User: The target is a BON domain-containing protein: MKNFRLYPLAYLITFRCYAASPVSGEQMPSIHKRDSVKLDKLQRVVVEAAIRVTCGKFGWNLHAVNVQTVRISAVVIGACKAGTIVDALKTSAERRLRQTDCWTSQYSPWSERDSKRNLWTPAGVRGAIDQLTK

The starting minibinder is: QDLIEEFGRIMDNIQDALEEGDIEALRKYRNAFERLYQDMKRSGDEGYRETLMIIEVVLSMLRKVLRAQEAAQ

In silico complex, binder last:
């Protein structure tokens, strides 16, 4: 099978900001407590710009991007694994937030959970783009 | 609607099986796609037209891959 690769037409990638557990034990030390992350207006602009630049750098076609206060979604075309794309986007966005002094915490702003949906049909791609751009 | 979700899952699984070289998984998903194709055709739903075309192309590719693997044995 070395000659057969199957990539979808596009990926719908979603990653989220860190969210504190709603059930905290009464014994959780306050000095190690992390607050949930919500992106302000400047941070959302920086994250979107980082995503656009990163897709351009790797030759990935960015067809839609939506950066909200706790959720980032993008429709991306690239002949590689979805995990490669999501990792690059998360890393680049965090790096740019730090470079612009928009993120000073020692922790990543992102939750480790993300979702990657393969979009195998033109209708699926069109629907995902529509969801992000209204 | 359930058939579109099943289509996506089978496509995802075929992608993974190709990357891993898992011949048994490829046979399993070829068979699953043959069944799904017939279910979609029997429904008569025009909304499956693009999906049916994709299944046909993928089945053609899978049959070639599986024949080549059997000949190499």
């Amino acid at each position: 099978m070395k000659n057969f690769r199957l990539y979808p037409l596009a990926y719908l990638i979603t990653f989220r900001c860190y969210a504190a557990s709603p059930v905290s034990g009464e014994q959780m030390p306050s000095i190690h407590k992390r607050d949930s992350v919500k992106l302000d207006k400047l941070q959302r602009v920086v994250v979107e710009a980082a995503i656009r630049v990163t897709c351009g750098k790797f030759g990935w076609n960015l067809h839609a991007v939506n950066v909200q206060t706790v959720r980032i979604s993008a429709v991306v075309i690239g002949a590689c694994k979805a995990g490669t794309i999501v990792d690059a986007l998360k890393t680049s966005a965090e790096r740019r937030l730090r470079q612009t002094d928009c993120w000073t915490s020692q922790y990543s702003p992102w939750s480790e959970r993300d979702s990657k949906r393969n979009l195998w049909t033109p209708a699926g791609v069109r629907g995902a783009i529509d969801q992000l751009t209204k | 609607q359930d058939l579109i979700e099943e289509f996506g899952r089978i496509m995802d699984n075929i992608q993974d099986a190709l990357e891993e070289g898992d011949i048994e998984a490829l046979r399993k998903y070829r068979n699953a796609f043959e069944r799904l194709y017939q279910d979609m055709k029997r429904s008569g739903d025009e909304g499956y037209r693009e999906t049916l075309m994709i299944i046909e192309v993928v089945l053609s590719m899978l049959r070639k891959v599986l024949r080549a693997q059997e000949a190499a044995q």

Reply: All structures and outcomes here are computed predictions, with no binding measurements behind them.

User: Is the Q15Y+M61W candidate predicted to improve binding to the target?

Reply: No, it is a predicted regression. In binder helix 1, Q15 hydrogen-bonds to the target's L6 backbone and N118 and rests against W120. Y15 touches L6 and W120 but makes neither bond. In helix 3, W61 keeps the methionine's contact with target F4 and adds L6. The lost bonds or the added bulk may be responsible.

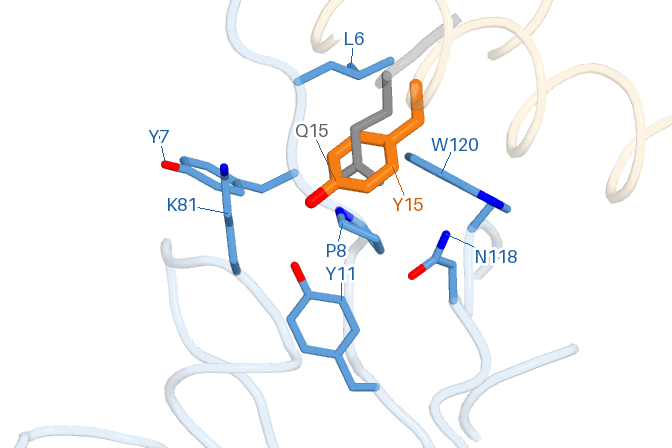
Q15Y is shown with the old side chain gray, the new one orange and target residues, including L6, N118 and W120, blue. Here and below, any dashes link polar atoms that lie close in one sampled model; only those that persist from model to model count as bonds in the text.

User: What is the verdict on I14W+L18Q+E19K?

Reply: Strongly detrimental in the prediction, with no reliable bound pose. Beforehand, binder L18 lies against target L6, while I14 and E19 only graze target L6 and K81, respectively. A polar glutamine may suit that leucine poorly, and a lysine near K81 could be repelled.

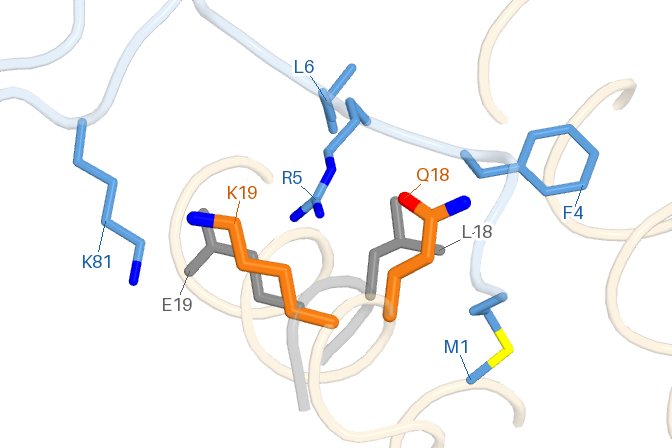
L18Q and E19K are overlaid on the earlier pose near target F4, R5, L6 and K81.

User: Can D12E+L18M be regarded as beneficial for engaging the target?

Reply: No, it is predicted to be highly detrimental, and the binder cannot be placed with confidence. Binder D12 hydrogen-bonds to target N118 and W120, and L18 meets target L6. Both mutations are chemically mild, which suggests that length or shape matters at one site or both.

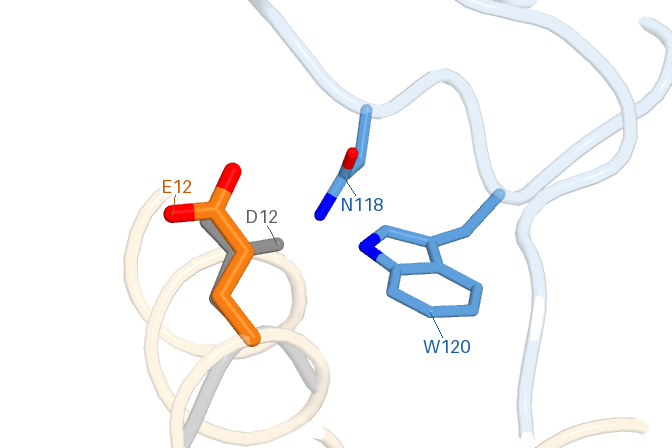
D12E is overlaid on the earlier pose beside target N118 and W120.

User: Choose one label for A17F+E50L: beneficial, detrimental, or neutral.

Reply: Detrimental, by a large predicted margin. Binder A17 hardly reaches target M1, while E50, in helix 3, leans on target P122. No dependable complex emerges for the candidate, so the contacts cannot show which mutation hurts.

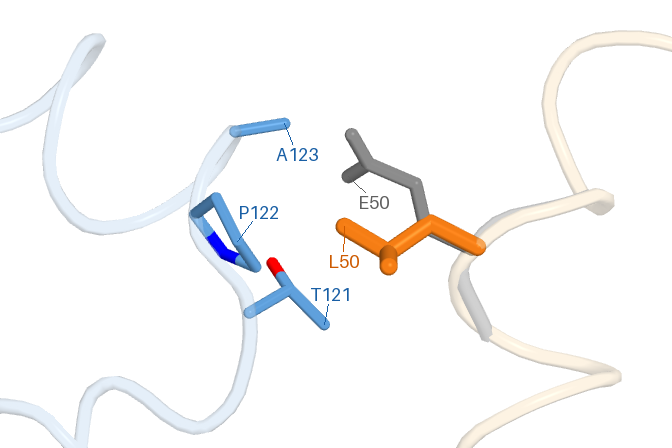
E50L is overlaid on the earlier pose near target T121, P122 and A123.

User: If Q15A+G21E were the only difference from the current lead, would predicted binding remain the same?

Reply: No, it is predicted to increase, and this candidate replaces the starting design as the current lead. A15 gives up the glutamine's hydrogen bonds but stays against target W120, so those bonds appear dispensable. In a binder loop, E21 settles against target M1, which glycine only brushed, and binder E19 gains a salt bridge to target R5. Either mutation could underlie the gain.

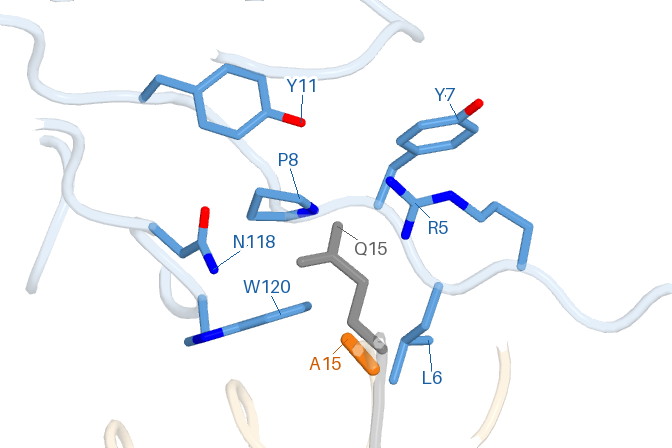
Q15A is shown among target residues including R5, L6, N118 and W120.

User: Is I23V+R67A expected to bind less well than the current lead?

Reply: No, it is expected to bind about as well, and neither mutation is kept. Shortening I23 in binder helix 2 removes its contact with target M1, while position 67 has no stable contact as arginine or alanine. That M1 contact seems to contribute little.

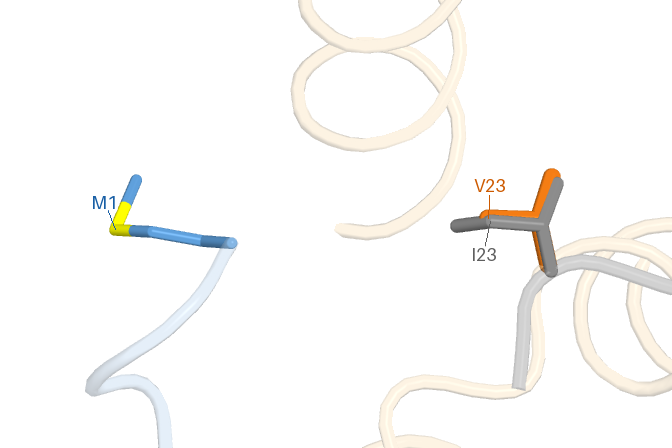
I23V is shown with target M1.

User: Does A15G+E50L+V65I represent an improvement in modelled binding?

Reply: No, a large modelled regression, without a trustworthy pose. In the current lead, A15, E50 and V65 touch target W120, P122 and F4, respectively. Glycine removes the methyl group facing W120 and may loosen helix 1, though the other mutations could also contribute.

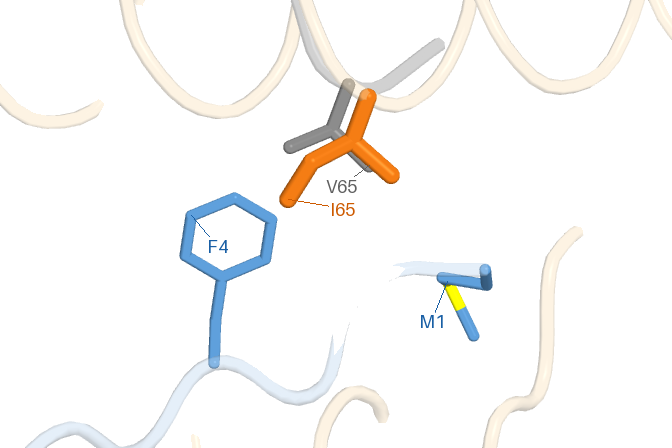
V65I is shown with target M1 and F4.

User: What is the verdict on F7Y+M11V+A15S?

Reply: Severely detrimental, as computed, and the binder's placement becomes uncertain. All three original residues line one face of binder helix 1 against target W120, with F7 also reaching T121. Adding hydroxyls and shortening the methionine plausibly spoils a nonpolar seat for the indole ring.

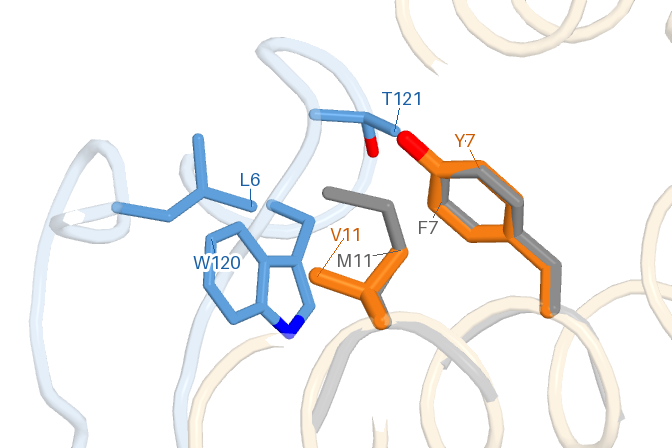
F7Y and M11V are overlaid on the earlier pose near target L6, W120 and T121.

User: Can D12W+E19Y be regarded as beneficial?

Reply: No, it is predicted to be very detrimental and yields no convincing pose. Binder D12 hydrogen-bonds to target N118 and W120, and E19 forms salt bridges with target R5 and K81. The aromatic replacements remove both carboxylates, probably sacrificing these polar anchors.

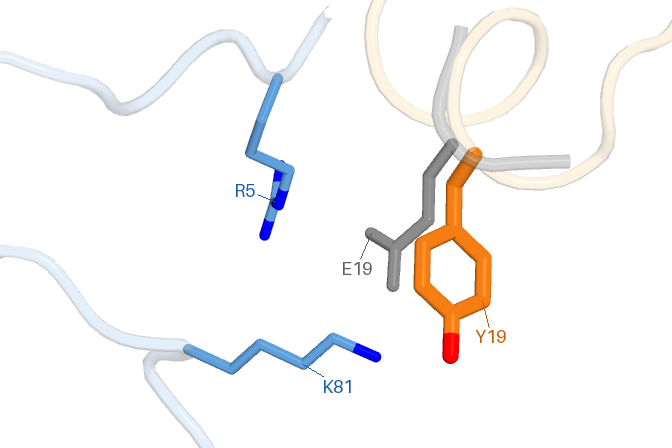
E19Y is overlaid on the earlier pose beside target R5 and K81.

User: Which label fits E19D+I23Y+T51I: beneficial, detrimental, or neutral?

Reply: Beneficial in the prediction, so all three mutations join the current lead. The shorter D19 keeps the salt bridges to target R5 and K81. Binder positions 23 and 21 both lose their packing against target M1, and I51, like the threonine, only skims target T121. These contacts do not explain the gain.

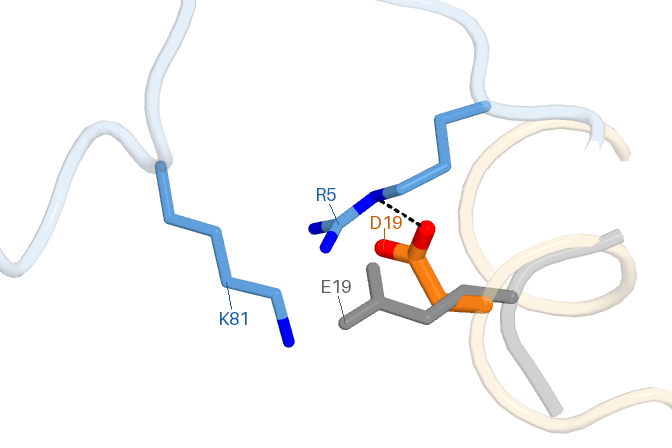
E19D is shown with target R5 and K81.

User: With G8N+D39G as the only difference from the current lead, would predicted binding stay the same?

Reply: No, it is predicted to increase, and both mutations are carried forward. Binder position 8 only grazes target W120 before and after, and position 39 in helix 2 makes no lasting target contact. Replacing glycine might steady helix 1, but helix 2 gains one, so the cause is unclear.

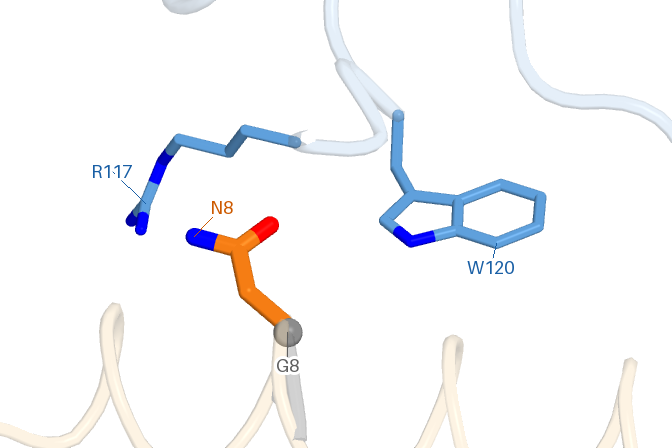
G8N is shown with target R117 and W120.

User: Is D12P+E21Q expected to bind less well than the current lead?

Reply: Yes, far less well in the prediction, with no settled pose. Proline cannot reproduce the hydrogen bonds from binder D12 to target N118 and W120, and it tends to disrupt helices. Binder E21 only brushes target N3, making D12P the likelier cause.

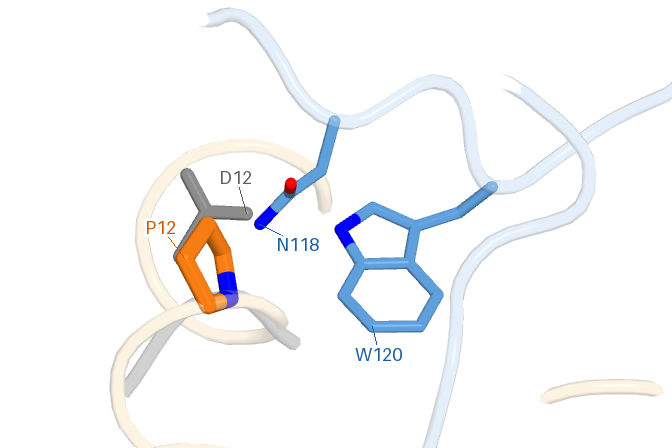
D12P is overlaid on the earlier pose next to target N118 and W120.

User: Does I14V+A15E+Y23W improve computed binding?

Reply: No, it is a major computed regression, and its bound arrangement is unresolved. In the current lead, I14 scarcely meets target L6, Y23 has no persistent contact, and A15 sits against target W120. A charged glutamate may fit poorly beside that ring, although its effect is not isolated.

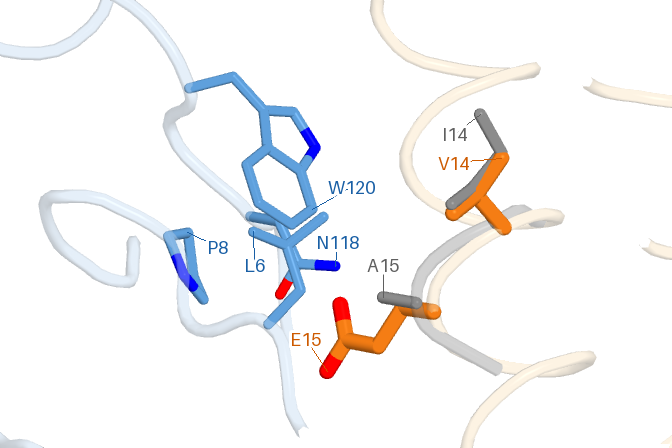
A15E and I14V are overlaid on the earlier pose near target L6, P8, N118 and W120.

User: What is the verdict on D12E+D19P?

Reply: Predicted to be strongly detrimental, with no credible placement on the target. Proline removes the salt bridge from binder D19 to target R5 and may distort helix 1. Glutamate preserves the charge of binder D12, but its extra methylene could misalign the bonds to target N118 and W120.

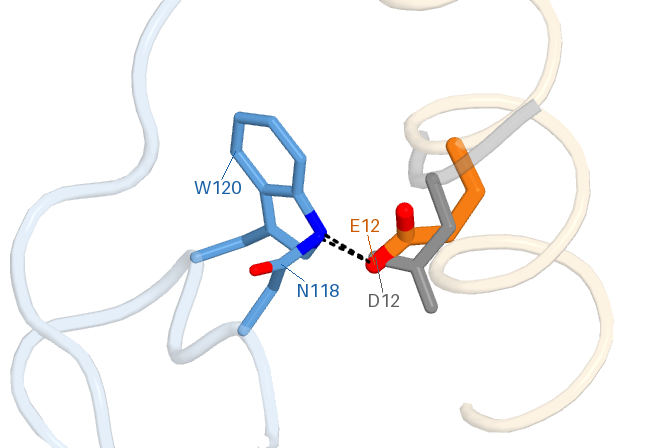
D12E is shown with target N118 and W120.

User: Can L18F+E50Q be considered beneficial for engaging the target?

Reply: No, it is modelled as highly detrimental. Binder L18 touches both target F4 and L6, whereas F18 retains only F4. Binder Q50 still meets target P122 but lacks the charge. A poorly fitting ring, the lost carboxylate, or both could account for the drop.

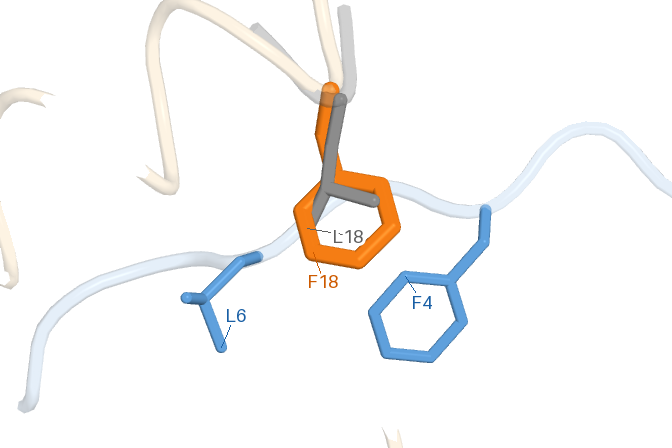
L18F is shown with target F4 and L6.

User: Choose one label for F7I+D12Y: beneficial, detrimental, or neutral.

Reply: Detrimental, heavily so in the prediction, which finds no reliable complex. The binder loses the F7 ring that lies against target W120 and T121, along with the D12 carboxylate that bonds to N118 and W120. This probably weakens two holds on the same tryptophan.

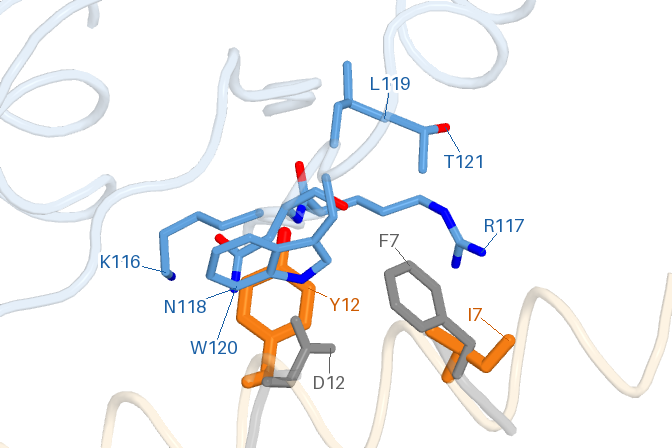
D12Y and F7I are overlaid on the earlier pose near target N118, W120 and T121.

User: If L18T+E50W were the only difference from the current lead, would predicted binding remain the same?

Reply: No, it is predicted to fall sharply. The smaller, more polar T18 keeps target F4 but loses L6, and W50 loses the glutamate's contact with target P122. Binder I51 and L62 gain contacts with target T121 and F4, respectively, which apparently do not compensate.

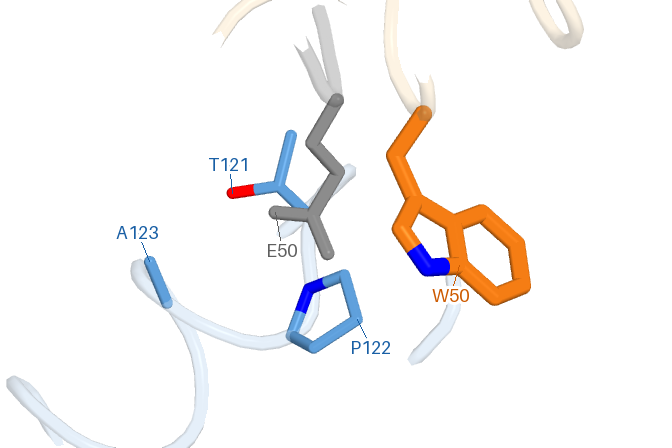
E50W is shown with target T121, P122 and A123.

User: Which design is best overall?

Reply: The one carrying G8N+Q15A+E19D+G21E+I23Y+D39G+T51I, which has a confidently modelled interface and is predicted to be far better than the start: QDLIEEFNRIMDNIADALDEEDYEALRKYRNAFERLYQGMKRSGDEGYREILMIIEVVLSMLRKVLRAQEAAQ

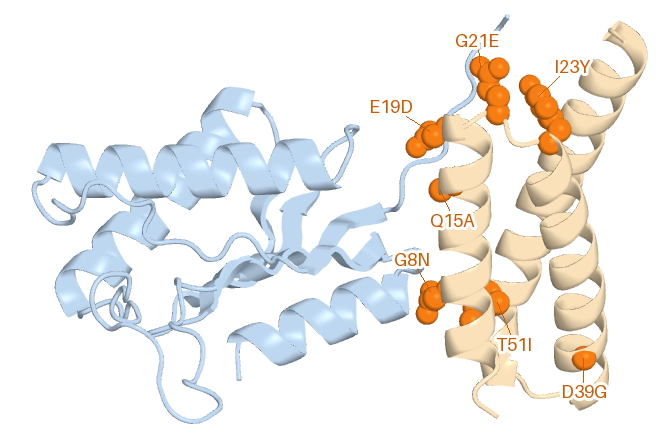
The final complex shows the target in pale blue and the binder in pale orange, with side chains that differ from the start as orange spheres.

User: What does this target want from a binder?

Reply: The predictions favor a helix 1 that presents nonpolar side chains to target W120: aromatic F7, flexible M11 and small A15. They also favor a short carboxylate at binder position 12 for target N118 and W120, a leucine at 18 spanning target F4 and L6, and an acid at 19 for target R5. From helix 3, E50, I54 and M61 rest against target P122, T121 and F4, respectively. Contact with target M1 appears optional.

Candidates that replace binder F7, D12, L18 or E50, remove the acid at 19, or put proline in helix 1 all fare much worse in the predictions. Those mutations always come with others, so avoiding each one is an inference from the pattern.